Student: What is the target, and where does the binder sit on it?

Tutor: It is an ACT domain-containing protein from Pseudonocardiaceae. The binder, an antibody Fv, is modelled against a set of strands and neighbouring loops, where arginines lie beside exposed hydrophobic side chains. Every structure here is computed, and each effect reflects a predicted score for the interface rather than a measurement.

Student: Here is the target sequence: MSLDVGSASYHIRSARPSFPARRRIATYFTGGVDGLLALSAALRQGGYRVQDLSVDVRDGVTEGSMVCTVLISDGGVEPLLDHLRALPPVVSSELL

And the starting Fv, numbered sequentially along each chain: VH: QVQLVQSGAEVKKPGASVKVSCKGSGYTFRNYDIHWVRQAPGQRLEWIGEIFRGDLYPKYNQKFKGRVTLTVDISASTAYMELSSLRSEDTAVYYCARPRDDSGADILGIWGQGTLVTVSS VL: DVVMTQSPLSLPVTPGEPASISCRSSQSVDFEGEYTFLNWYLQKPGQSPQLLIYGASYRDSGVPDRFSGSGSGTDFTLKISRVEAEDVGVYYCMQDLELPFTFGQGTKVEIK

The two are predicted to dock like this:
Amino acid sequence: MSLDVGSASYHIRSARPSFPARRRIATYFTGGVDGLLALSAALRQGGYRVQDLSVDVRDGVTEGSMVCTVLISDGGVEPLLDHLRALPPVVSSELL
Amino acid sequence: QVQLVQSGAEVKKPGASVKVSCKGSGYTFRNYDIHWVRQAPGQRLEWIGEIFRGDLYPKYNQKFKGRVTLTVDISASTAYMELSSLRSEDTAVYYCARPRDDSGADILGIWGQGTLVTVSS
Amino acid sequence: DVVMTQSPLSLPVTPGEPASISCRSSQSVDFEGEYTFLNWYLQKPGQSPQLLIYGASYRDSGVPDRFSGSGSGTDFTLKISRVEAEDVGVYYCMQDLELPFTFGQGTKVEIK
């Protein structure tokens, strides 16, 4: 692990502990309800604590969207995004 | 320098609506949630809800769902809380607040000055 | 909803003496042993609430070190090692784990 050092021995850059926070992930996907089921299964399998889930899926519309609010540590965000992005129906997934 | 400045006091009759504004300055407004909290005279603080960038679904305390609407105008760096079907029990000071930092945590560290809403017949 | 219960509700203090305020939650506000979603606020007369403590024990920037928080699970304490005149006001505990976020009844601290 490298530290950010200057002429002093080293600096403590974080003034606060690393802690979990409520983070919003927006995911756009195809396949309608089947796509939504795939996203939901991934969240369940990953054991994410989902505090809120907002979905826009409409019959006859190719692309749906999901915004989930998860309670997750800083280090868990990229793995979650990578997991969702790897799902076949997912067009994109981003931290808001 | 970081500030949340709210609109002025309001006096309303039962059955009316009120819309309180909360303007943020000194920071990148779109990066932070805005929460709303109220305090009736002599009572505890009560969380109303939160909104982030005009999320598809703001989060509301169920006690107020159906009567409260939270919105944001990003270009104006302003959040709004509208409360409808006012009753005398809605007389309170209404605060907006934002998290202390942009970590995503909802640790409310910056508060507006409060807006007194008085509902009287 | 998570119910937050404070005691005492009124706390007259002599300047220079310690003060202690208790807060209990109806269910645990710990998250996976990493963090405790418990905050303390002071509302001075005529002012907006100001954050004192977050995560049960972490002082916010600029908060004097005479303020300390402790506890985990469902039982929490705020201590003021030496009360000063500027510490007068109503202290609230608050949980920010479960929606809706909820506050305690408040503890009014005043100089006797």

What does light-chain F31W, in CDR-L1, do?

Tutor: It ranks about level with the start, which remains the current lead. Phenylalanine rests against target P20, R49 and L71, while tryptophan keeps only P20 and L71. The larger ring finds no new partner.

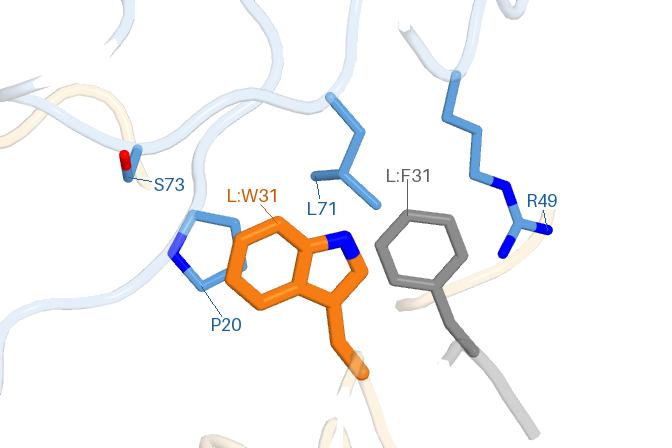
Light-chain F31W, with the old side chain in gray, the new one in orange and target P20, R49, L71 and S73 in blue. The close-ups each come from a single predicted structure, whose polar contacts are dashed; the discussion ignores those that don't recur across predictions.

Student: What about light-chain L99Y, in CDR-L3?

Tutor: That edit is expected to enhance affinity, and the mutant becomes the current lead. Leucine only grazes target R22, whereas tyrosine lies against both R22 and Q51. A broad ring suits the flat ends of arginine and glutamine, which may explain the gain, even though heavy-chain I107 loses its contact with target F19.

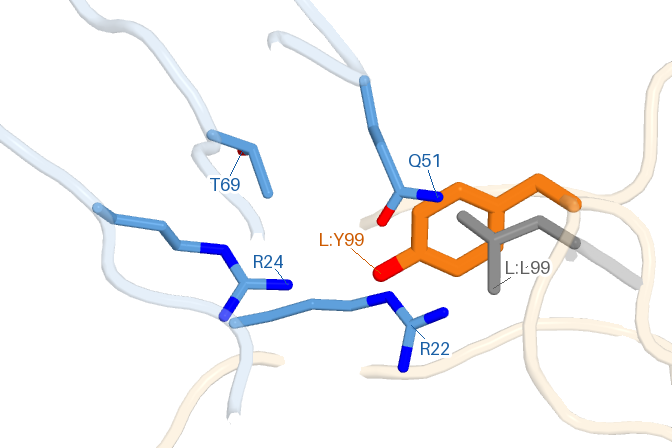
Light-chain L99Y beside target R22, R24, Q51 and T69.

Student: With that tyrosine kept, how does heavy-chain G104Y in CDR-H3 fare?

Tutor: The prediction hardly moves, so glycine stays. Glycine sits at the fringe of target A21, R22 and R23. Tyrosine instead hydrogen-bonds to the backbone of target P17 and leans on F19. Those contacts bring no net benefit, perhaps because the loop gives up glycine's freedom of shape.

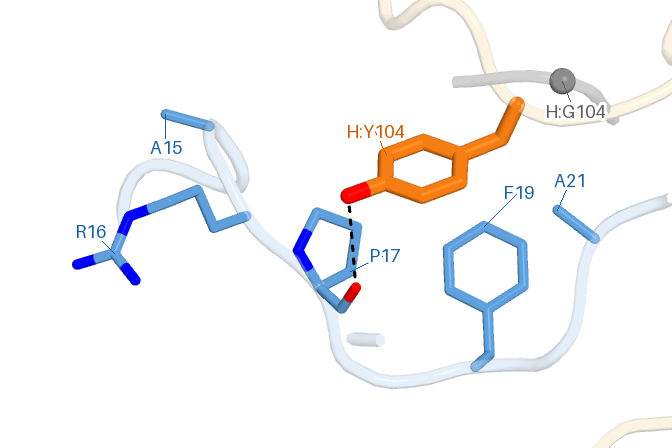
Heavy-chain G104Y near target R16, P17, F19 and A21, with the old binder laid onto the new pose.

Student: And light-chain E98Q, in CDR-L3?

Tutor: It ties with the current lead and is not kept. Glutamate forms a salt bridge with target R49, while neutral glutamine just brushes R22, R49 and Q51. The bridge seems to add little, as can happen when water competes for the charges.

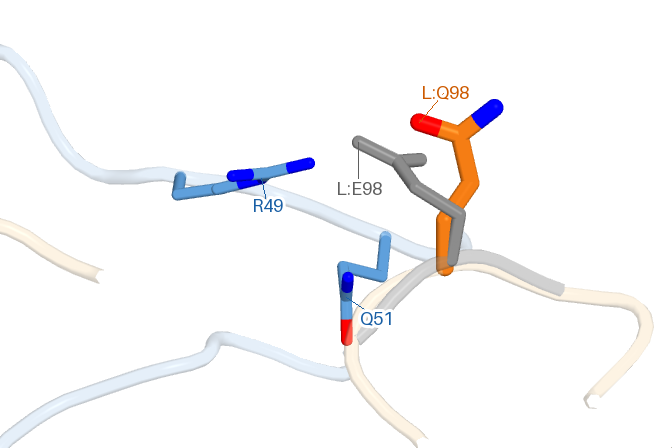
Light-chain E98Q near target R49 and Q51, with the old binder superposed on the new pose.

Student: What happens with light-chain Y99T?

Tutor: This mutant underperforms in silico. The ring's packing against target R22 and Q51 shrinks to a faint touch on R22, probably because threonine is too short. Heavy-chain I107 regains target F19, but that does not make up the difference.

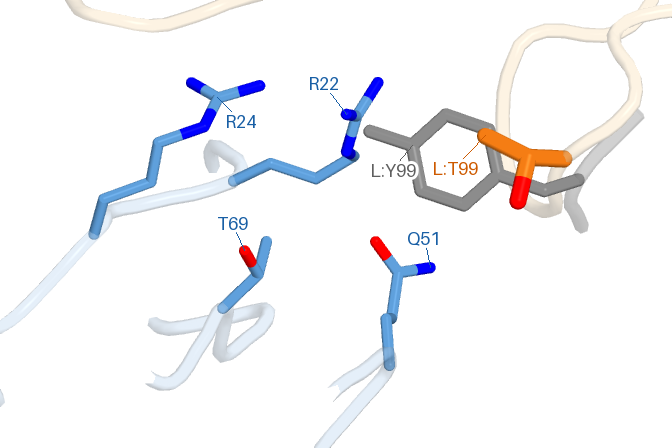
Light-chain Y99T with target R22, R24, Q51 and T69.

Student: Suppose heavy-chain S103E in CDR-H3 comes together with light-chain D96H in CDR-L3?

Tutor: The pair ranks about the same, and neither edit is carried forward. Serine scarcely reaches target A21 and R23. Glutamate makes a salt bridge with R23 but also approaches the negative target D74, so attraction and repulsion may cancel. Light-chain 96 keeps its backbone hydrogen bond to target R22 with either side chain. The separate effects are unknown.

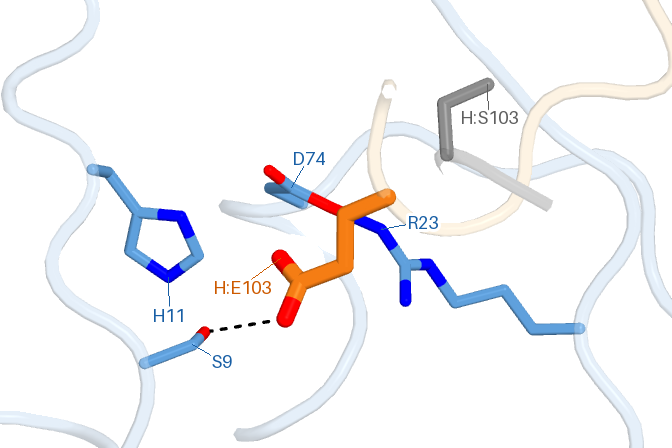
Heavy-chain S103E among target S9, H11, R23 and D74.

Student: How about light-chain F101Y, in CDR-L3?

Tutor: It comes out behind in the prediction. Both rings press against target R22, and tyrosine adds a hydrogen bond to it. However, heavy-chain D106 loses its salt bridge with R22, and light-chain L97 loses its backbone hydrogen bond to target Q51. The hydroxyl may disturb the network around this arginine, costing more than its own bond is worth.

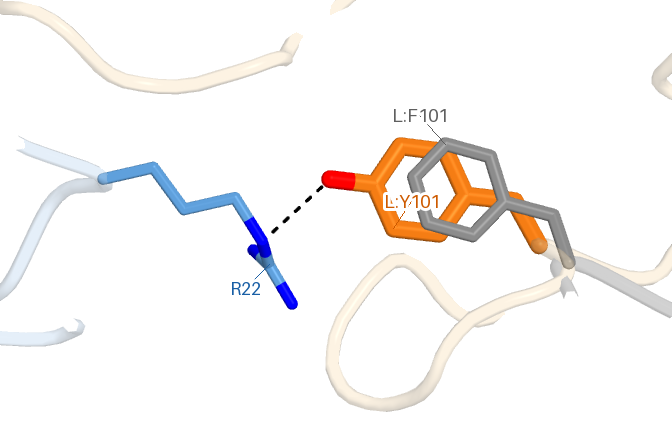
Light-chain F101Y next to target R22.

Student: What comes of combining heavy-chain D55Y, in CDR-H2, with light-chain E98R?

Tutor: Predicted affinity is essentially unchanged, so the current lead stands. Heavy-chain 55 has no stable target contact in either the current lead or this mutant. Light-chain R98 replaces the salt bridge to target R49 with two positive charges close together. Elsewhere, heavy-chain R53 nears the like-charged target R23, while heavy-chain I107 and light-chain F37 settle against target F19. These shifts might offset one another, but the bridge again looks dispensable.

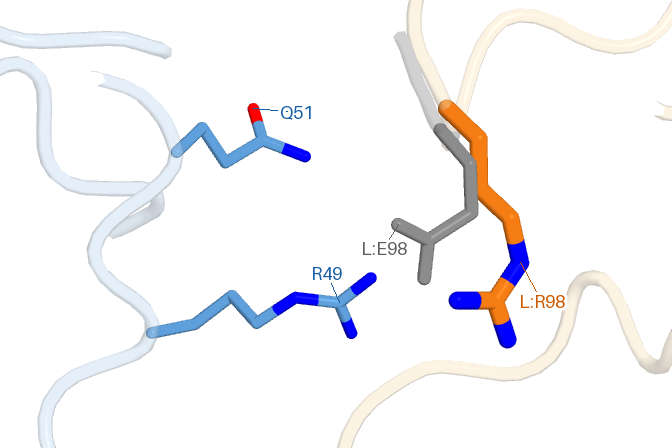
Light-chain E98R with target R49 and Q51.

Student: And light-chain D60A, in CDR-L2?

Tutor: It makes no real difference to the ranking and is set aside. Neither aspartate nor alanine steadily engages the target, so there is no direct interaction to lose.

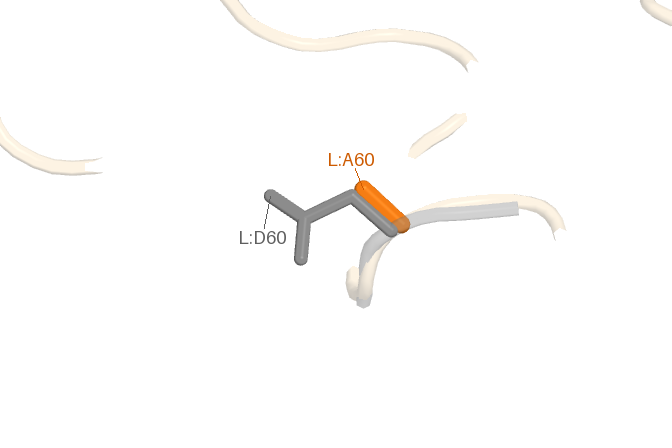
Light-chain D60A, with the old binder laid onto the new pose and no target residue close enough to draw.

Student: What does light-chain Y54L do in the framework?

Tutor: The mutant is on a par with the current lead, which keeps its tyrosine. Both side chains nestle against target F19, suggesting that an aliphatic surface serves here about as well as a ring.

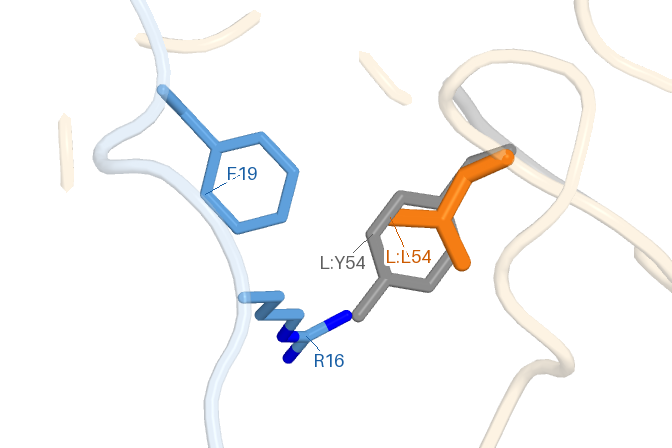
Light-chain Y54L near target R16 and F19, with the old binder overlaid on the new pose.

Student: How does heavy-chain Y57P, in CDR-H2, compare?

Tutor: It comes out even and is not adopted. In the current lead, tyrosine contacts target V67. Proline meets target S54 instead, and heavy-chain L56 takes over at V67. The loop appears able to trade one contact for another.

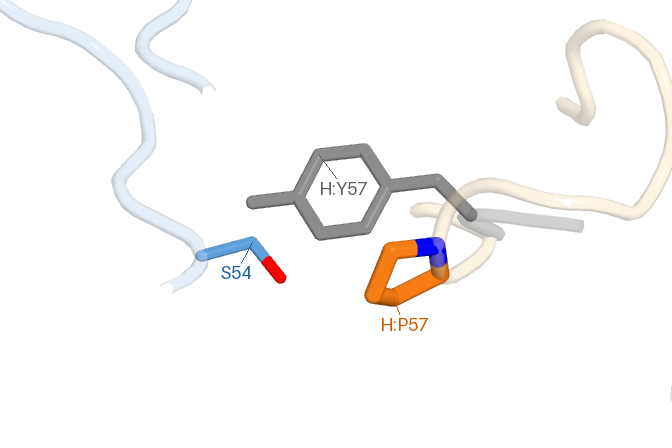
Heavy-chain Y57P beside target S54, with the old binder laid onto the new pose.

Student: What about light-chain Y99I?

Tutor: That edit is expected to reduce affinity. Isoleucine merely skims target Q51, where tyrosine covers both Q51 and R22. Hydrophobicity alone seems insufficient, in keeping with the starting leucine.

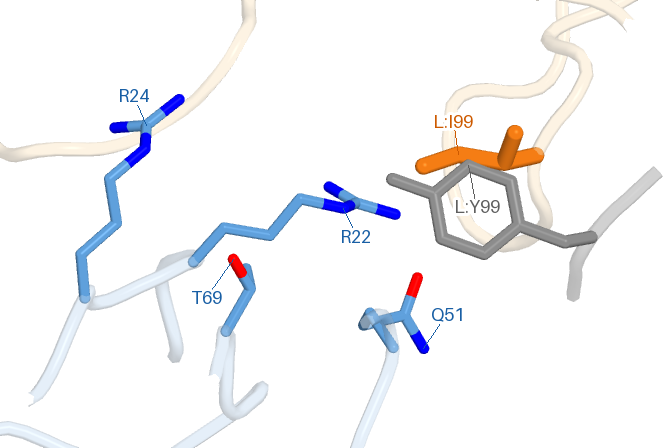
Light-chain Y99I alongside target R22, R24, Q51 and T69.

Student: And light-chain Y99P?

Tutor: Proline is inferior by the score, so tyrosine stays. Packing on target R22 and Q51 fades to marginal contact, and light-chain D96 loses its backbone hydrogen bond to R22. Proline probably lacks the reach, and its constrained backbone may also reshape the loop.

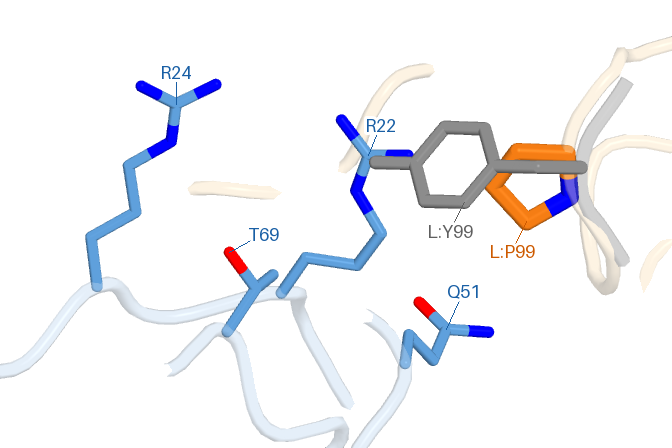
Light-chain Y99P near target R22, R24, Q51 and T69.

Student: What is the effect of heavy-chain D55T?

Tutor: The ranking holds steady, and aspartate is retained. Neither residue has a lasting target contact in this comparison. Heavy-chain Y57 slips off target V67 at no evident cost.

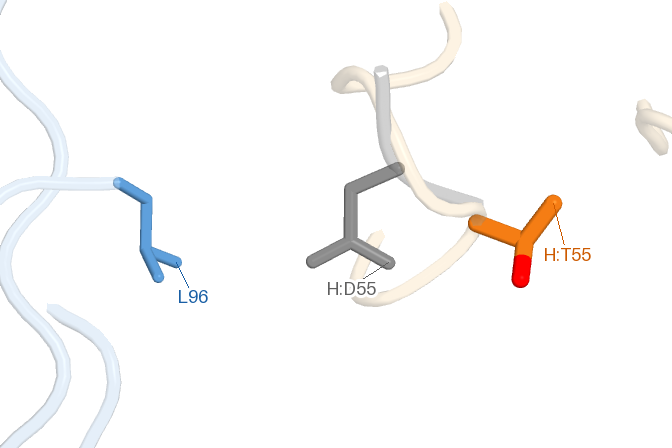
Heavy-chain D55T with target L96.

Student: How does light-chain F37W, in CDR-L1, turn out?

Tutor: It roughly matches the current lead without replacing it. Phenylalanine touches target P20 and L71, but tryptophan holds only L71. Heavy-chain R100 also comes near the positive target R16, and heavy-chain Y57 leaves target V67. The contacts don't explain why this carries no penalty, but as at light-chain 31, extra bulk earns nothing.

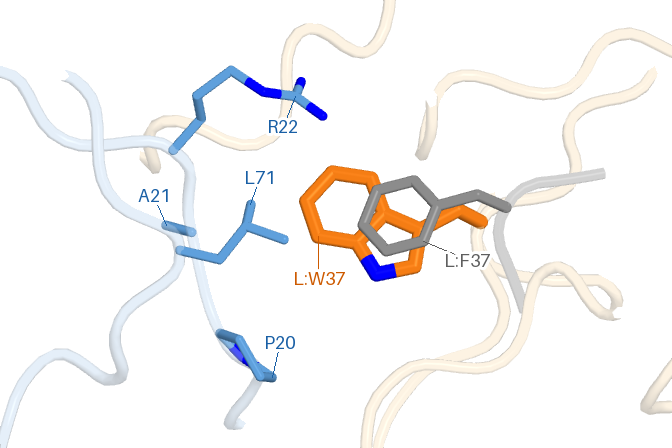
Light-chain F37W beside target P20, A21, R22 and L71.

Student: What if heavy-chain I107T, in CDR-H3, is paired with light-chain Y99W?

Tutor: This mutant outperforms the current lead in silico and takes its place, with both edits kept. Heavy-chain 107 has no persistent target contact before or after. At light-chain 99, tyrosine's packing on target R22 and Q51 gives way to tryptophan's on Q51 and D52. Heavy-chain L56 replaces Y57 against target V67, and heavy-chain D106 gains contact with target A21 while losing its salt bridge to R22, so that bridge is apparently not essential. The wider ring is a plausible contributor, but neither edit can be credited alone.

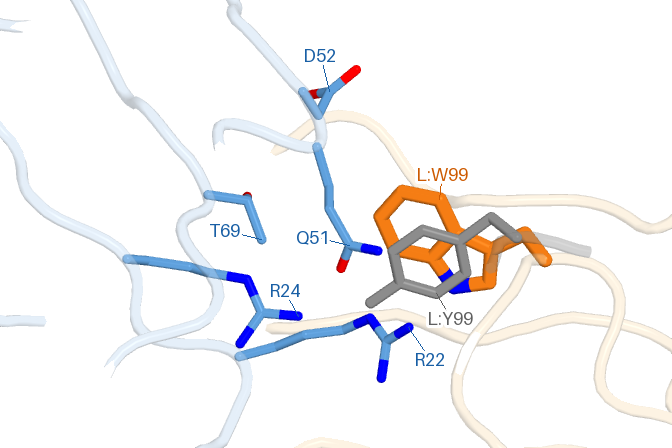
Light-chain Y99W with target R22, R24, Q51, D52 and T69.

Student: On that background, what does light-chain Y58F in CDR-L2 do?

Tutor: It is neutral by the score, and tyrosine remains. Tyrosine spans target P17 and F19, while phenylalanine keeps just F19. The hydroxyl and the P17 contact seem to matter little.

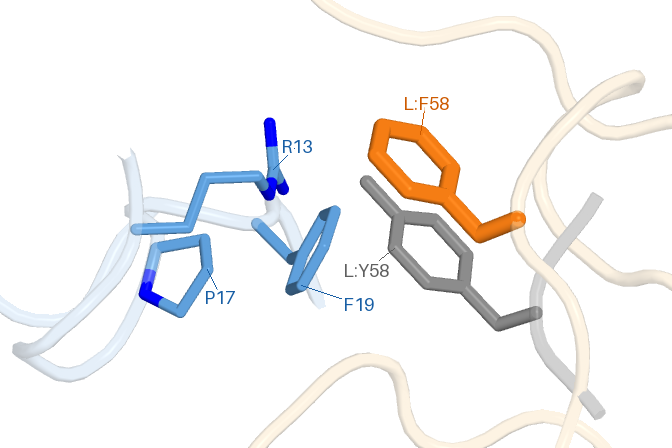
Light-chain Y58F near target R13, P17 and F19.

Student: And heavy-chain P58A, in CDR-H2?

Tutor: It ranks higher and becomes the current lead. Neither proline nor alanine makes a steady target contact, but their neighbours change. Heavy-chain F52 gains packing against target R22 and T69, and heavy-chain D55 forms a salt bridge with target R24. Meanwhile, heavy-chain D33 loses its bridge to R24, and heavy-chain L56 leaves target V67. The effect is probably indirect, with the loop settling differently once the rigid proline is gone.

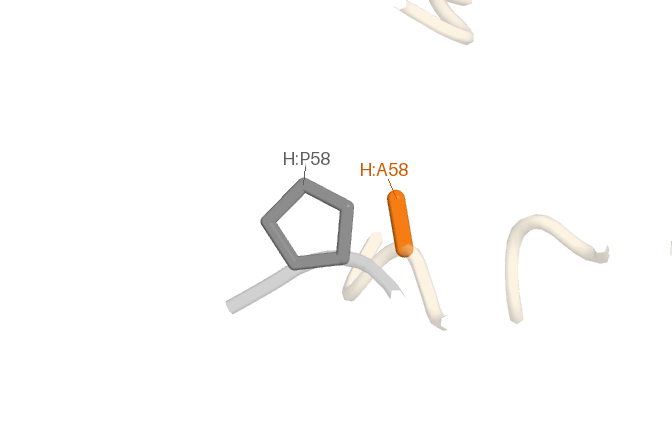
Heavy-chain P58A, with no target residue near enough to be drawn.

Student: Which design is best overall?

Tutor: The one carrying light-chain L99W with heavy-chain I107T and P58A. It ranks far higher than the start, and its interface is predicted with confidence, though whether it really binds is unknown.

Its sequence is: VH: QVQLVQSGAEVKKPGASVKVSCKGSGYTFRNYDIHWVRQAPGQRLEWIGEIFRGDLYAKYNQKFKGRVTLTVDISASTAYMELSSLRSEDTAVYYCARPRDDSGADTLGIWGQGTLVTVSS VL: DVVMTQSPLSLPVTPGEPASISCRSSQSVDFEGEYTFLNWYLQKPGQSPQLLIYGASYRDSGVPDRFSGSGSGTDFTLKISRVEAEDVGVYYCMQDLEWPFTFGQGTKVEIK

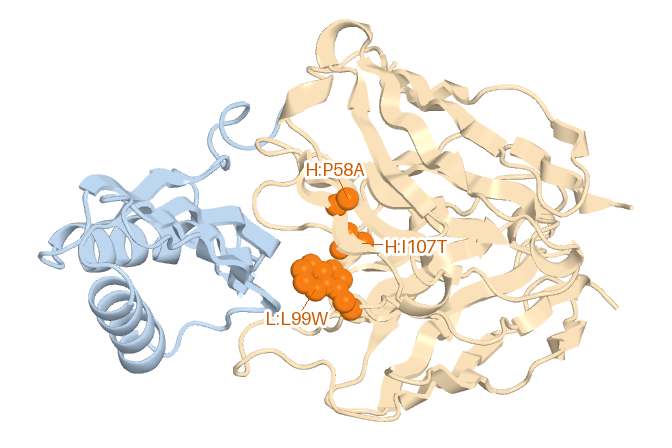
The whole final complex, with the target in pale blue, the binder in pale orange and the side chains that differ from the start as orange spheres.

Student: So what does this target want from a binder?

Tutor: The predictions favor aromatic surfaces around target R22 and Q51. The clearest preference is for a large ring at light-chain 99, where the final tryptophan covers target R22, Q51, D52 and T69. Light-chain F101 and heavy-chain F52 also lie against R22, and light-chain D96 and L97 add backbone hydrogen bonds. Alanine is preferred to proline at heavy-chain 58.

The hydrophobic patch of target F19, P20 and L71 is met by light-chain F31, Y35, F37, Y54 and Y58. Leucine at 54 or phenylalanine at 58 does about as well, and tryptophan at 31 or 37 offers no gain.

Charges pair up across the final model: heavy-chain D55, K59 and D102 meet target R24, D52 and R16, respectively, and light-chain E98 meets target R49. That last bridge can go at little predicted cost, so a salt bridge need not carry much weight. The choices the predictions disfavor are leucine, isoleucine, threonine or proline at light-chain 99, and an added hydroxyl on light-chain F101.